The target is a MaoC-like domain-containing protein from Hyphomicrobiales.

Target sequence: MHESDIAAFVALSGDDYEAHTDAEVMASSSFGGIIAHGALLVGYMSAAGTKAIRLARERGNDCTPVALGYDRLRFVAPVFPGDELKVTYEVKSVDMERRRSLADVVITNQSGTTVAVAEHVMKWLPK

Starting minibinder: DDDLEEKLREVEERIRKRLEENPDPDSNVFVFIYDKDTKELRIRVFFLDGNEQTEVFEEVVNGIEDKEAARRFAEELVRLLGPGGDVIVLFIIV

Modelled complex:
Amino acid sequence: MHESDIAAFVALSGDDYEAHTDAEVMASSSFGGIIAHGALLVGYMSAAGTKAIRLARERGNDCTPVALGYDRLRFVAPVFPGDELKVTYEVKSVDMERRRSLADVVITNQSGTTVAVAEHVMKWLPK
Amino acid sequence: DDDLEEKLREVEERIRKRLEENPDPDSNVFVFIYDKDTKELRIRVFFLDGNEQTEVFEEVVNGIEDKEAARRFAEELVRLLGPGGDVIVLFIIV
């Protein structure tokens, strides 16, 4: 996670809350510095989902994927500039009748601390 | 278990050599595909630089008893390798 990534998300989203923008205020906070938006982490979860889509296509699935959402999304620890993130995307189930897949998505930092969790719900529309 | 630990060390060494050939990508992508019928774990590693993805490693590990053993193998492999930068790990059961 680079400081420039946080700044780009501020510019993109308009979410300029001081926890993400004001280093002086945050230096005196219990966090000790600027933190990334929780919503920015969902972008990393989405990128992992794209890899899962590409793998499915490689294996012969030519359905059109549509992300329905994230269930039980939680941000459980702060992310600081300089943190190295690991996104683990594990497909738990596939409901062929409803054409849905459910995946566990977990983000951990370089220390192995879980920073975000969710279940990713994807629908697979026929071409 | 002793055979599995030896396989882990051998795979780790082969992947490490490939990672050293291309140090410091923007991120590493690890794909683990476990086939519960054949008890095979397929391992694929990619470098990701911007939107460009390059496959740098592929190997199949045989004799993985179940999905929990496959998950443990994958987790320990990524932990031992300790790649710098961001990491994406995709784990699929087929």
């Amino acid at each position: 996670m680079h400081e420039s990534d946080i700044a780009a998300f501020v510019a993109l989203s308009g979410d300029d809350y001081e926890a993400h923008t004001d280093a002086e205020v945050m230096a005196s906070s219990s966090f000790g510095g600027i933190i990334a938006h929780g919503a920015l982490l969902v972008g990393y979860m989405s990128a992992a989902g794209t890899k899962a889509i590409r793998l499915a296509r490689e294996r012969g699935n030519d359905c059109t994927p549509v992300a329905l959402g994230y269930d039980r999304l939680r941000f459980v620890a702060p992310v600081f500039p300089g943190d190295e993130l690991k996104v683990t995307y594990e497909v738990k189930s596939v409901d062929m009748e409803r054409r849905r897949s459910l995946a566990d998505v977990v983000i951990t930092n370089q220390s192995g601390t879980t920073v975000a969790v969710a279940e990713h719900v994807m629908k697979w529309l026929p071409k | 278990d002793d055979d599995l630990e030896e396989k882990l060390r051998e795979v780790e060494e082969r992947i490490r050599k490939r990672l050293e050939e291309n140090p410091d990508p923007d991120s590493n992508v690890f794909v683990f595909i476990y086939d519960k019928d054949t008890k095979e774990l397929r391992i694929r590693v990619f470098f990701l630089d911007g939107n460009e993805q390059t496959e740098v490693f592929e190997e199949v590990v045989n004799g993985i008893e179940d999905k929990e053993a496959a998950r443990r193998f994958a987790e320990e492999l990524v932990r031992l390798l300790g790649p710098g930068g961001d990491v994406i790990v995709l784990f699929i059961i087929v």

Nothing here was measured; every structure and every effect on binding is a computed prediction.

The first trial, F91I, was predicted to improve engagement of the target. In the binder's fourth strand, Phe91 formed backbone hydrogen bonds with the target's Tyr89 and Val91 and rested against its Glu90. Isoleucine did the same, while binder Ile88 picked up a contact with target Lys51. A compact, β-branched side chain may simply suit this strand pairing better than a ring. The variant became the baseline.

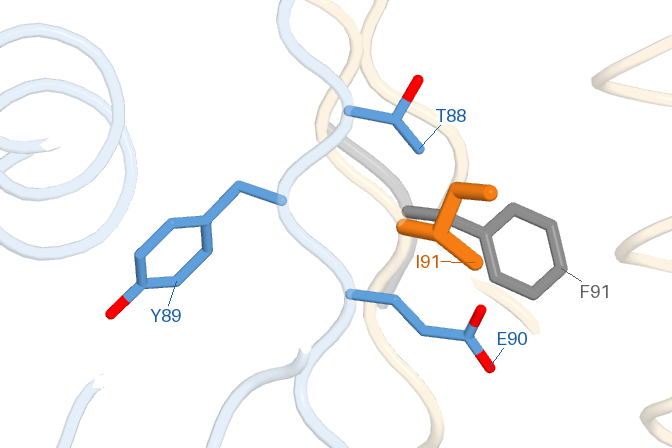
F91I beside target Thr88, Tyr89 and Glu90, with the old side chain in gray, the new one in orange and target residues in blue. Throughout, dashed lines are the polar contacts of just the one model drawn; some don't hold up in repeat predictions, and the text doesn't count them.

The I33V/Q53E/L90I variant was modelled as binding about as well as the baseline. In the first strand, shortening Ile33 gave up packing against target Leu55. In the third, Glu53 formed a salt bridge with target Lys51, which glutamine had only grazed. In the fourth, Ile90 added the target's Ala48 and Leu55 to leucine's partners, Lys51 and Tyr89. Gains and losses may have cancelled, and none of the mutations was kept.

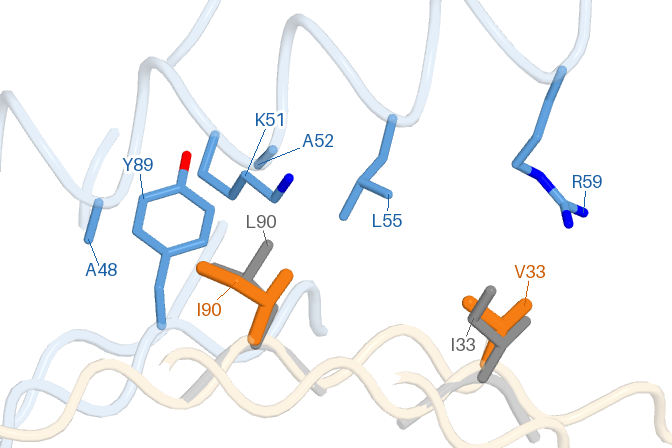
L90I and I33V with target Ala48, Lys51, Ala52, Leu55, Arg59 and Tyr89.

For G85R/V87D/I91M, the computed verdict was no real change. Arg85, in the loop before the fourth strand, kept glycine's backbone hydrogen bond to target Glu84. Asp87 preserved the pairing with target Leu85 and Val87 and lay against Lys86, while Met91 extended to target Thr88. The backbone bonds survived these very different side chains, but the extra packing brought no net benefit, so the baseline stayed.

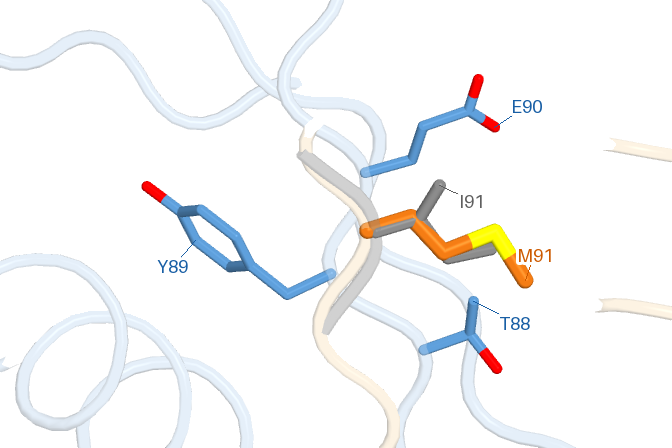
I91M near target Thr88, Tyr89 and Glu90.

With R44F, predicted binding fell far short of the baseline. Arg44, on the binder's second strand, had formed a salt bridge with Glu58 on the target's helix. Phenylalanine offers neither charge nor a side-chain hydrogen bond, and the variant could not be placed reliably on the target. Losing that polar link is a plausible cause, and arginine was retained.

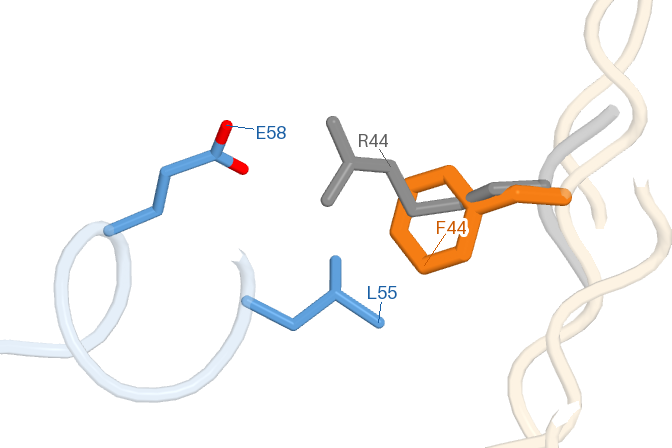
R44F with target Leu55 and Glu58.

Relative to the baseline, I91Y weakened the predicted association and was discarded. Isoleucine had paired with the target strand and leaned on Glu90, whereas the tyrosine variant's position was too uncertain to read contacts from. Both aromatic residues had now done worse here than isoleucine, suggesting that a ring is an awkward fit.

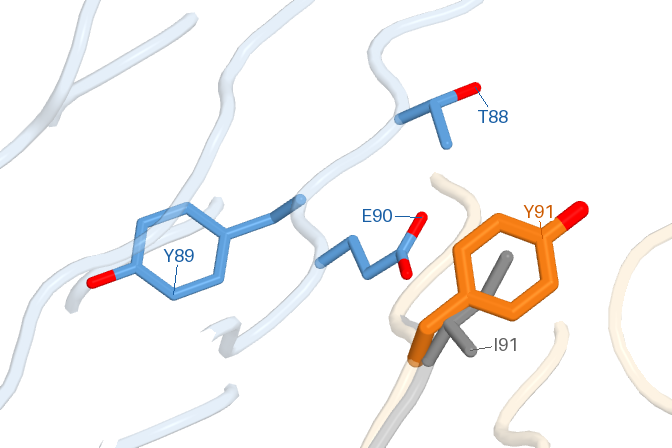
I91Y laid onto the earlier design's pose, beside target Thr88, Tyr89 and Glu90.

After L48W/R71K/D86F, modelled binding moved sharply downward. Binder Leu48, in the second strand, had rested on target Lys51. Arg71, in the second helix, had made a salt bridge with target Glu90, and Asp86 had hydrogen-bonded to the backbone of target Leu85. No dependable complex emerged. The new rings may have crowded the interface, or lysine may have replaced arginine poorly; the trial could not separate these effects, and the set was dropped.

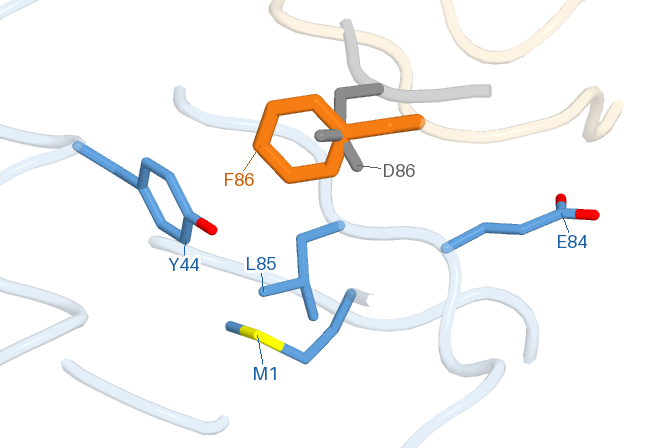
D86F among target Met1, Tyr44, Glu84 and Leu85.

The predicted outcome of V29I/G84A/L90F was a large loss. All three mutations added bulk: at first-strand Val29, which touched target Lys51; at loop Gly84, which brushed target Glu84; and at Leu90, which sat against target Lys51 and Tyr89. Crowding between the target's helix and strand is one possibility, though the binding mode was too uncertain to tell. The baseline was unchanged.

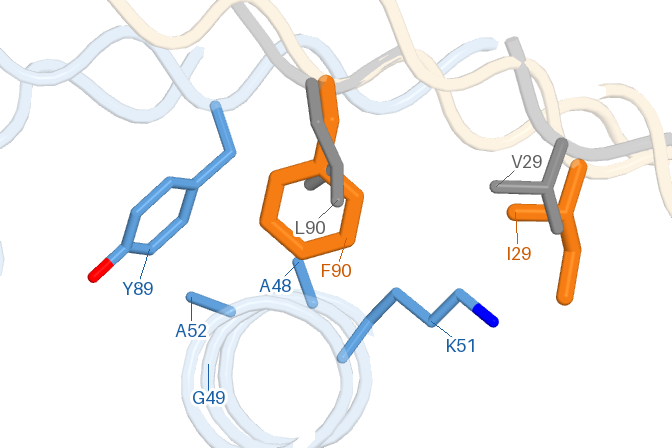
L90F and V29I near target Ala48, Lys51, Ala52 and Tyr89.

The L48F/V78R/L90S variant was expected to be a much weaker binder than the baseline, and was set aside. It placed a ring where Leu48 had met target Lys51, and a positive charge on the second helix near target Lys86. It also replaced Leu90 with a small polar residue. Repulsion or lost hydrophobic packing could each have contributed, but no trustworthy arrangement was available to check.

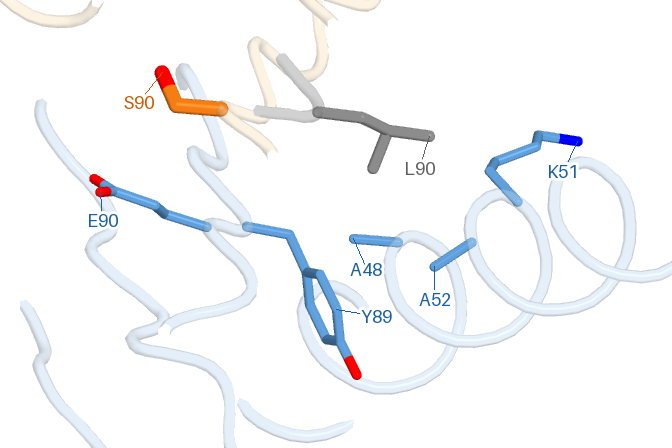
L90S laid onto the earlier design's pose, with target Ala48, Lys51, Ala52, Tyr89 and Glu90.

For L90I alone, the computed verdict was a gain. Leucine had touched the target's Lys51 and Tyr89; isoleucine also reached Ala48, Ala52 and Leu55, although binder Ile33 lost touch with Leu55. The β-branched shape apparently fitted better between the target's helix and strand. This suggests that I33V and Q53E, singly or together, had masked the benefit earlier. L90I joined the baseline.

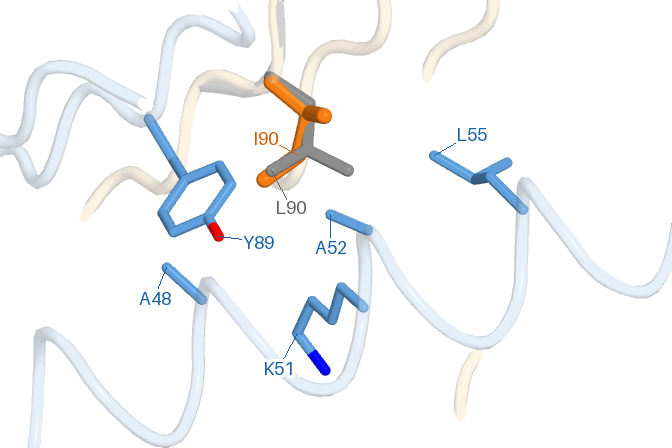
L90I among target Ala48, Lys51, Ala52, Leu55 and Tyr89.

In predicted binding, E75L/V87T/I92V outperformed the baseline. Leu75, on the second helix, came lightly against target Thr88, where glutamate had made no lasting contact. Thr87 kept valine's backbone bonds and its contact with target Lys86, and Val92 held on to target Val91 but released Leu55.

Nearby, binder Val31 and Ile33 settled onto target Ala56, and Arg44 traded its salt bridge for a hydrogen bond to the backbone of target Leu55. Binder Val29 and Ile88 let go of target Lys51. No single mutation could be credited, and all three were carried forward.

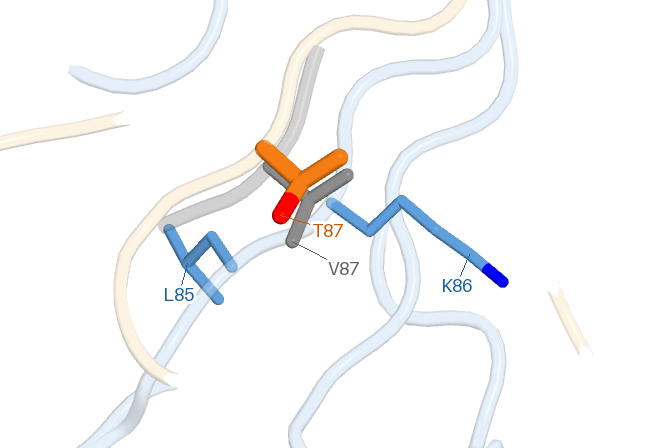
V87T beside target Leu85 and Lys86.

Compared with this baseline, F46I loosened the modelled association. Phe46, on the second strand, had lain against target Leu55, and isoleucine made no steady contact in its place. Binder Ile33 shifted from the target's Ala56 to Leu55 and Arg59, and Arg44 returned to target Glu58, without making up the difference. The ring's longer reach probably mattered, and Phe46 stayed.

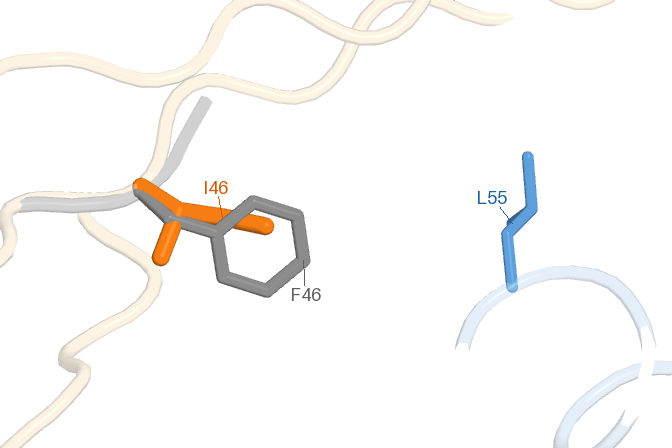
F46I next to target Leu55.

Following R44Q, computed binding went down. Arginine had hydrogen-bonded to the backbone of target Leu55, which the shorter glutamine hardly reached, and binder Phe46 lost its packing there too. Taken with R44F, this suggested that polarity alone was not enough and that the position benefited from arginine's length and charge. The mutation was not kept.

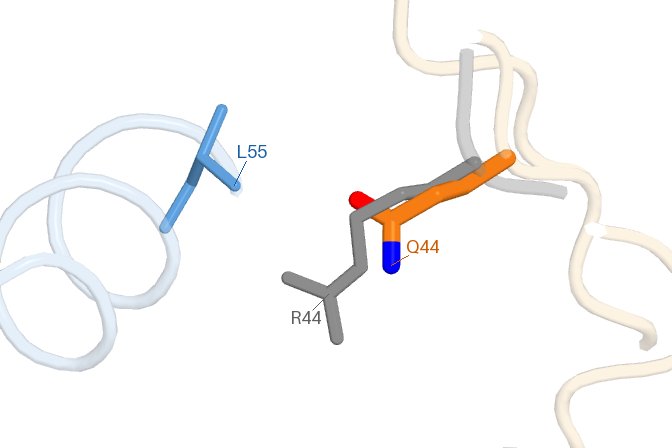
R44Q next to target Leu55.

The result of T87L was a large predicted loss of engagement. Leucine retained the backbone bonds to target Leu85 and Val87 and the contact with Lys86, so the local contacts did not explain it. Farther away, binder Val31 and Ile33 left target Ala56, and Arg44 switched back to target Glu58. Valine, threonine and, alongside other mutations, aspartate had all been tolerated, so leucine may have been too bulky a hydrophobe for this spot. Thr87 remained.

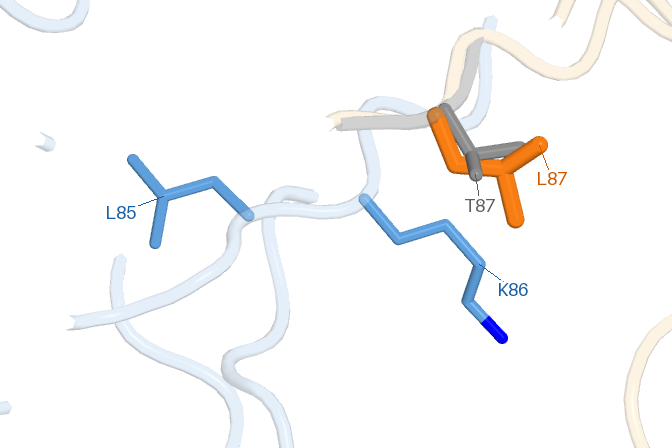
T87L beside target Leu85 and Lys86.

The I93Y variant was predicted to be a stronger binder than the baseline. Near the end of the fourth strand, Ile93 had only skimmed target Val91. Tyrosine both packed against target Glu90 and hydrogen-bonded to it, a natural role for a ring tipped with a hydroxyl. Binder Ile33 and Val92 regained target Leu55, and Arg44 paired with target Glu58. Much of that rearrangement had also accompanied T87L, so the new Glu90 interaction was the likelier source of the gain. I93Y was adopted.

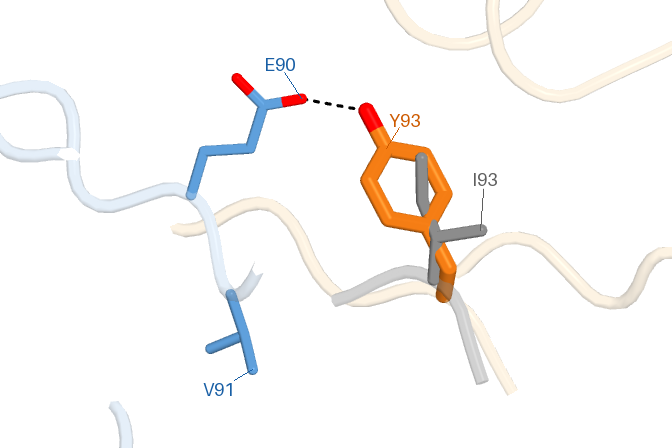
I93Y with target Glu90 and Val91.

For D24Q/I33V/D37K, the modelled verdict was a gain. Val33 stayed on target Leu55 but dropped isoleucine's contact with Arg59. Loop positions 24 and 37 made no persistent contact before or after, though the mutations made the binder less negative. The contacts offered no clear explanation, and I33V was never tested alone. All three entered the baseline.

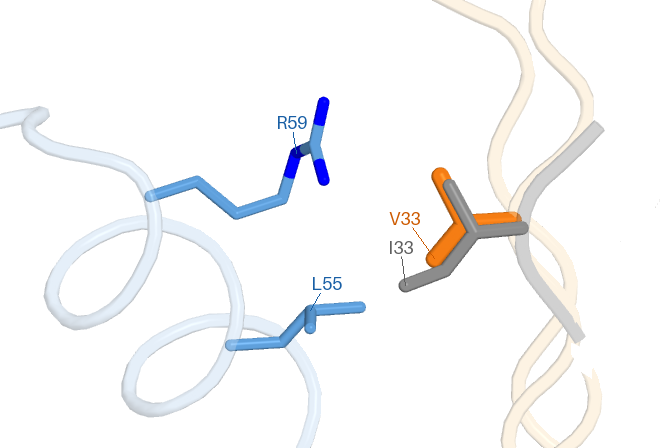
I33V with target Leu55 and Arg59.

Predicted binding of Q53E/K67R/D86L roughly matched the baseline. Glu53 turned a hydrogen bond with target Lys51 into a salt bridge, and Arg67, on the second helix, stayed at the fringe of target Lys92. Leu86 exchanged aspartate's hydrogen bond for packing against target Tyr44 and Leu85, while binder Gly85 moved its backbone bond from target Glu84 to Leu85. These looked like even trades, and none was kept.

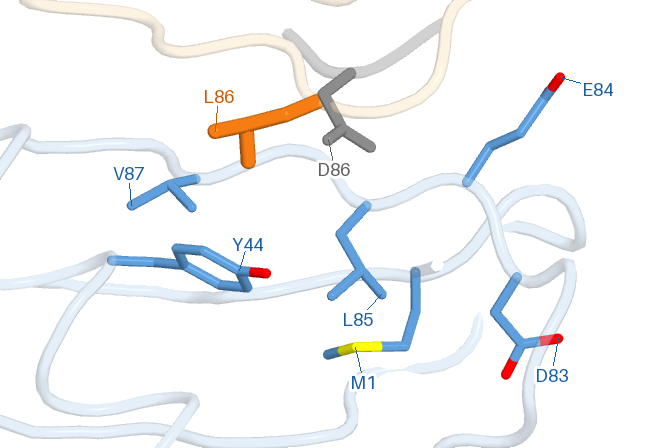
D86L among target Met1, Tyr44, Glu84, Leu85 and Val87.

On its own, K67R did not appreciably alter the computed association. Arginine hydrogen-bonded to the backbone of target Lys92, which lysine had scarcely touched, and binder Arg71 no longer sat near that positive residue. Both changes looked helpful, but a bond at the rim may be worth little when it competes with water. Lys67 was retained.

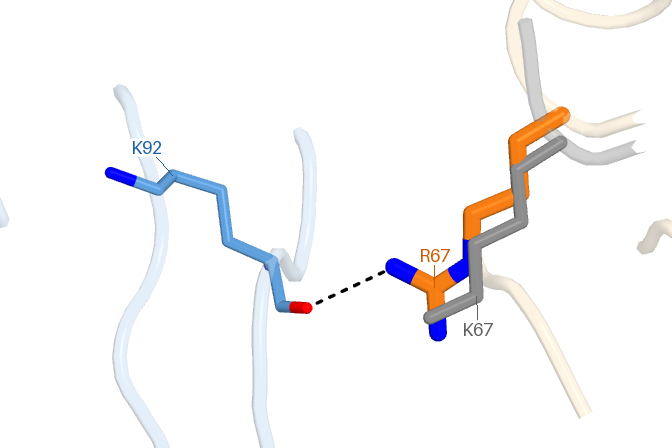
K67R near target Lys92.

With D1S, expected binding moved neither up nor down. Neither aspartate nor serine at the binder's N-terminus made a sustained contact with the target, consistent with a position outside the interface. The baseline stood.

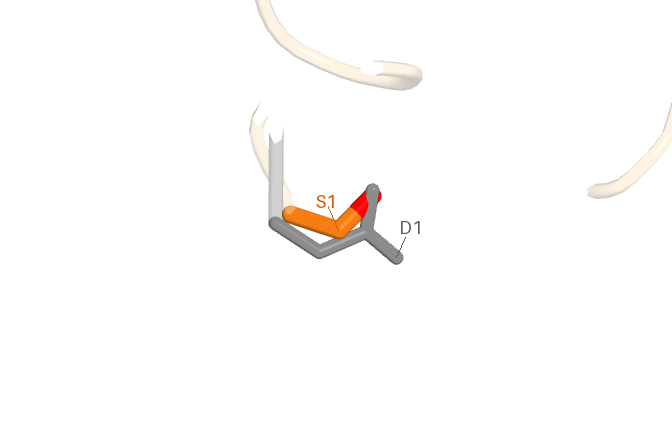
D1S, with no target residue close enough to be drawn.

The best design overall carried D24Q/I33V/D37K/E75L/V87T/L90I/F91I/I92V/I93Y. It was predicted to bind far better than the starting design, with a confidently modelled interface.

Final sequence: DDDLEEKLREVEERIRKRLEENPQPDSNVFVFVYDKKTKELRIRVFFLDGNEQTEVFEEVVNGIEDKEAARRFALELVRLLGPGGDTIVIIVYV

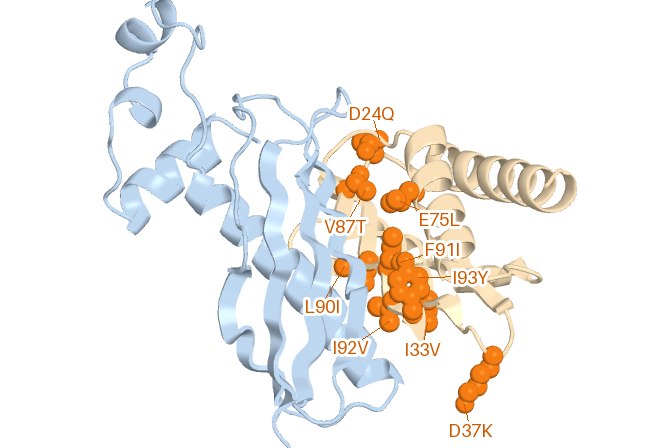
The whole final complex, with the target in pale blue, the binder in pale orange and side chains that differ from the start as orange spheres.

For this target, the predictions favor a binder strand that pairs with the stretch from Leu85 to Val91. Binder positions 87, 89 and 91 supplied the backbone bonds and did well with compact, β-branched residues: threonine, valine and isoleucine. On the strand's other face, Ile88, Ile90 and Val92 covered the target's helix at Ala48, Lys51, Ala52 and Leu55, with isoleucine preferred over leucine at 90. Binder valines 29, 31 and 33 added packing against that helix.

Around this core, the predictions favor long side chains that reach the target's glutamates: Arg44 for Glu58, and Tyr93 and Arg71 for Glu90, though Arg71 was never tested alone. They argue against rings at binder position 91, leucine at 87, replacing Arg44 with phenylalanine or glutamine, and shortening Phe46. Rings at 48 and 86, and phenylalanine or serine at 90, deserve caution, although they fared badly only in combinations. Extra polar contacts from the binder to target Lys51 or Lys92 brought no clear predicted benefit.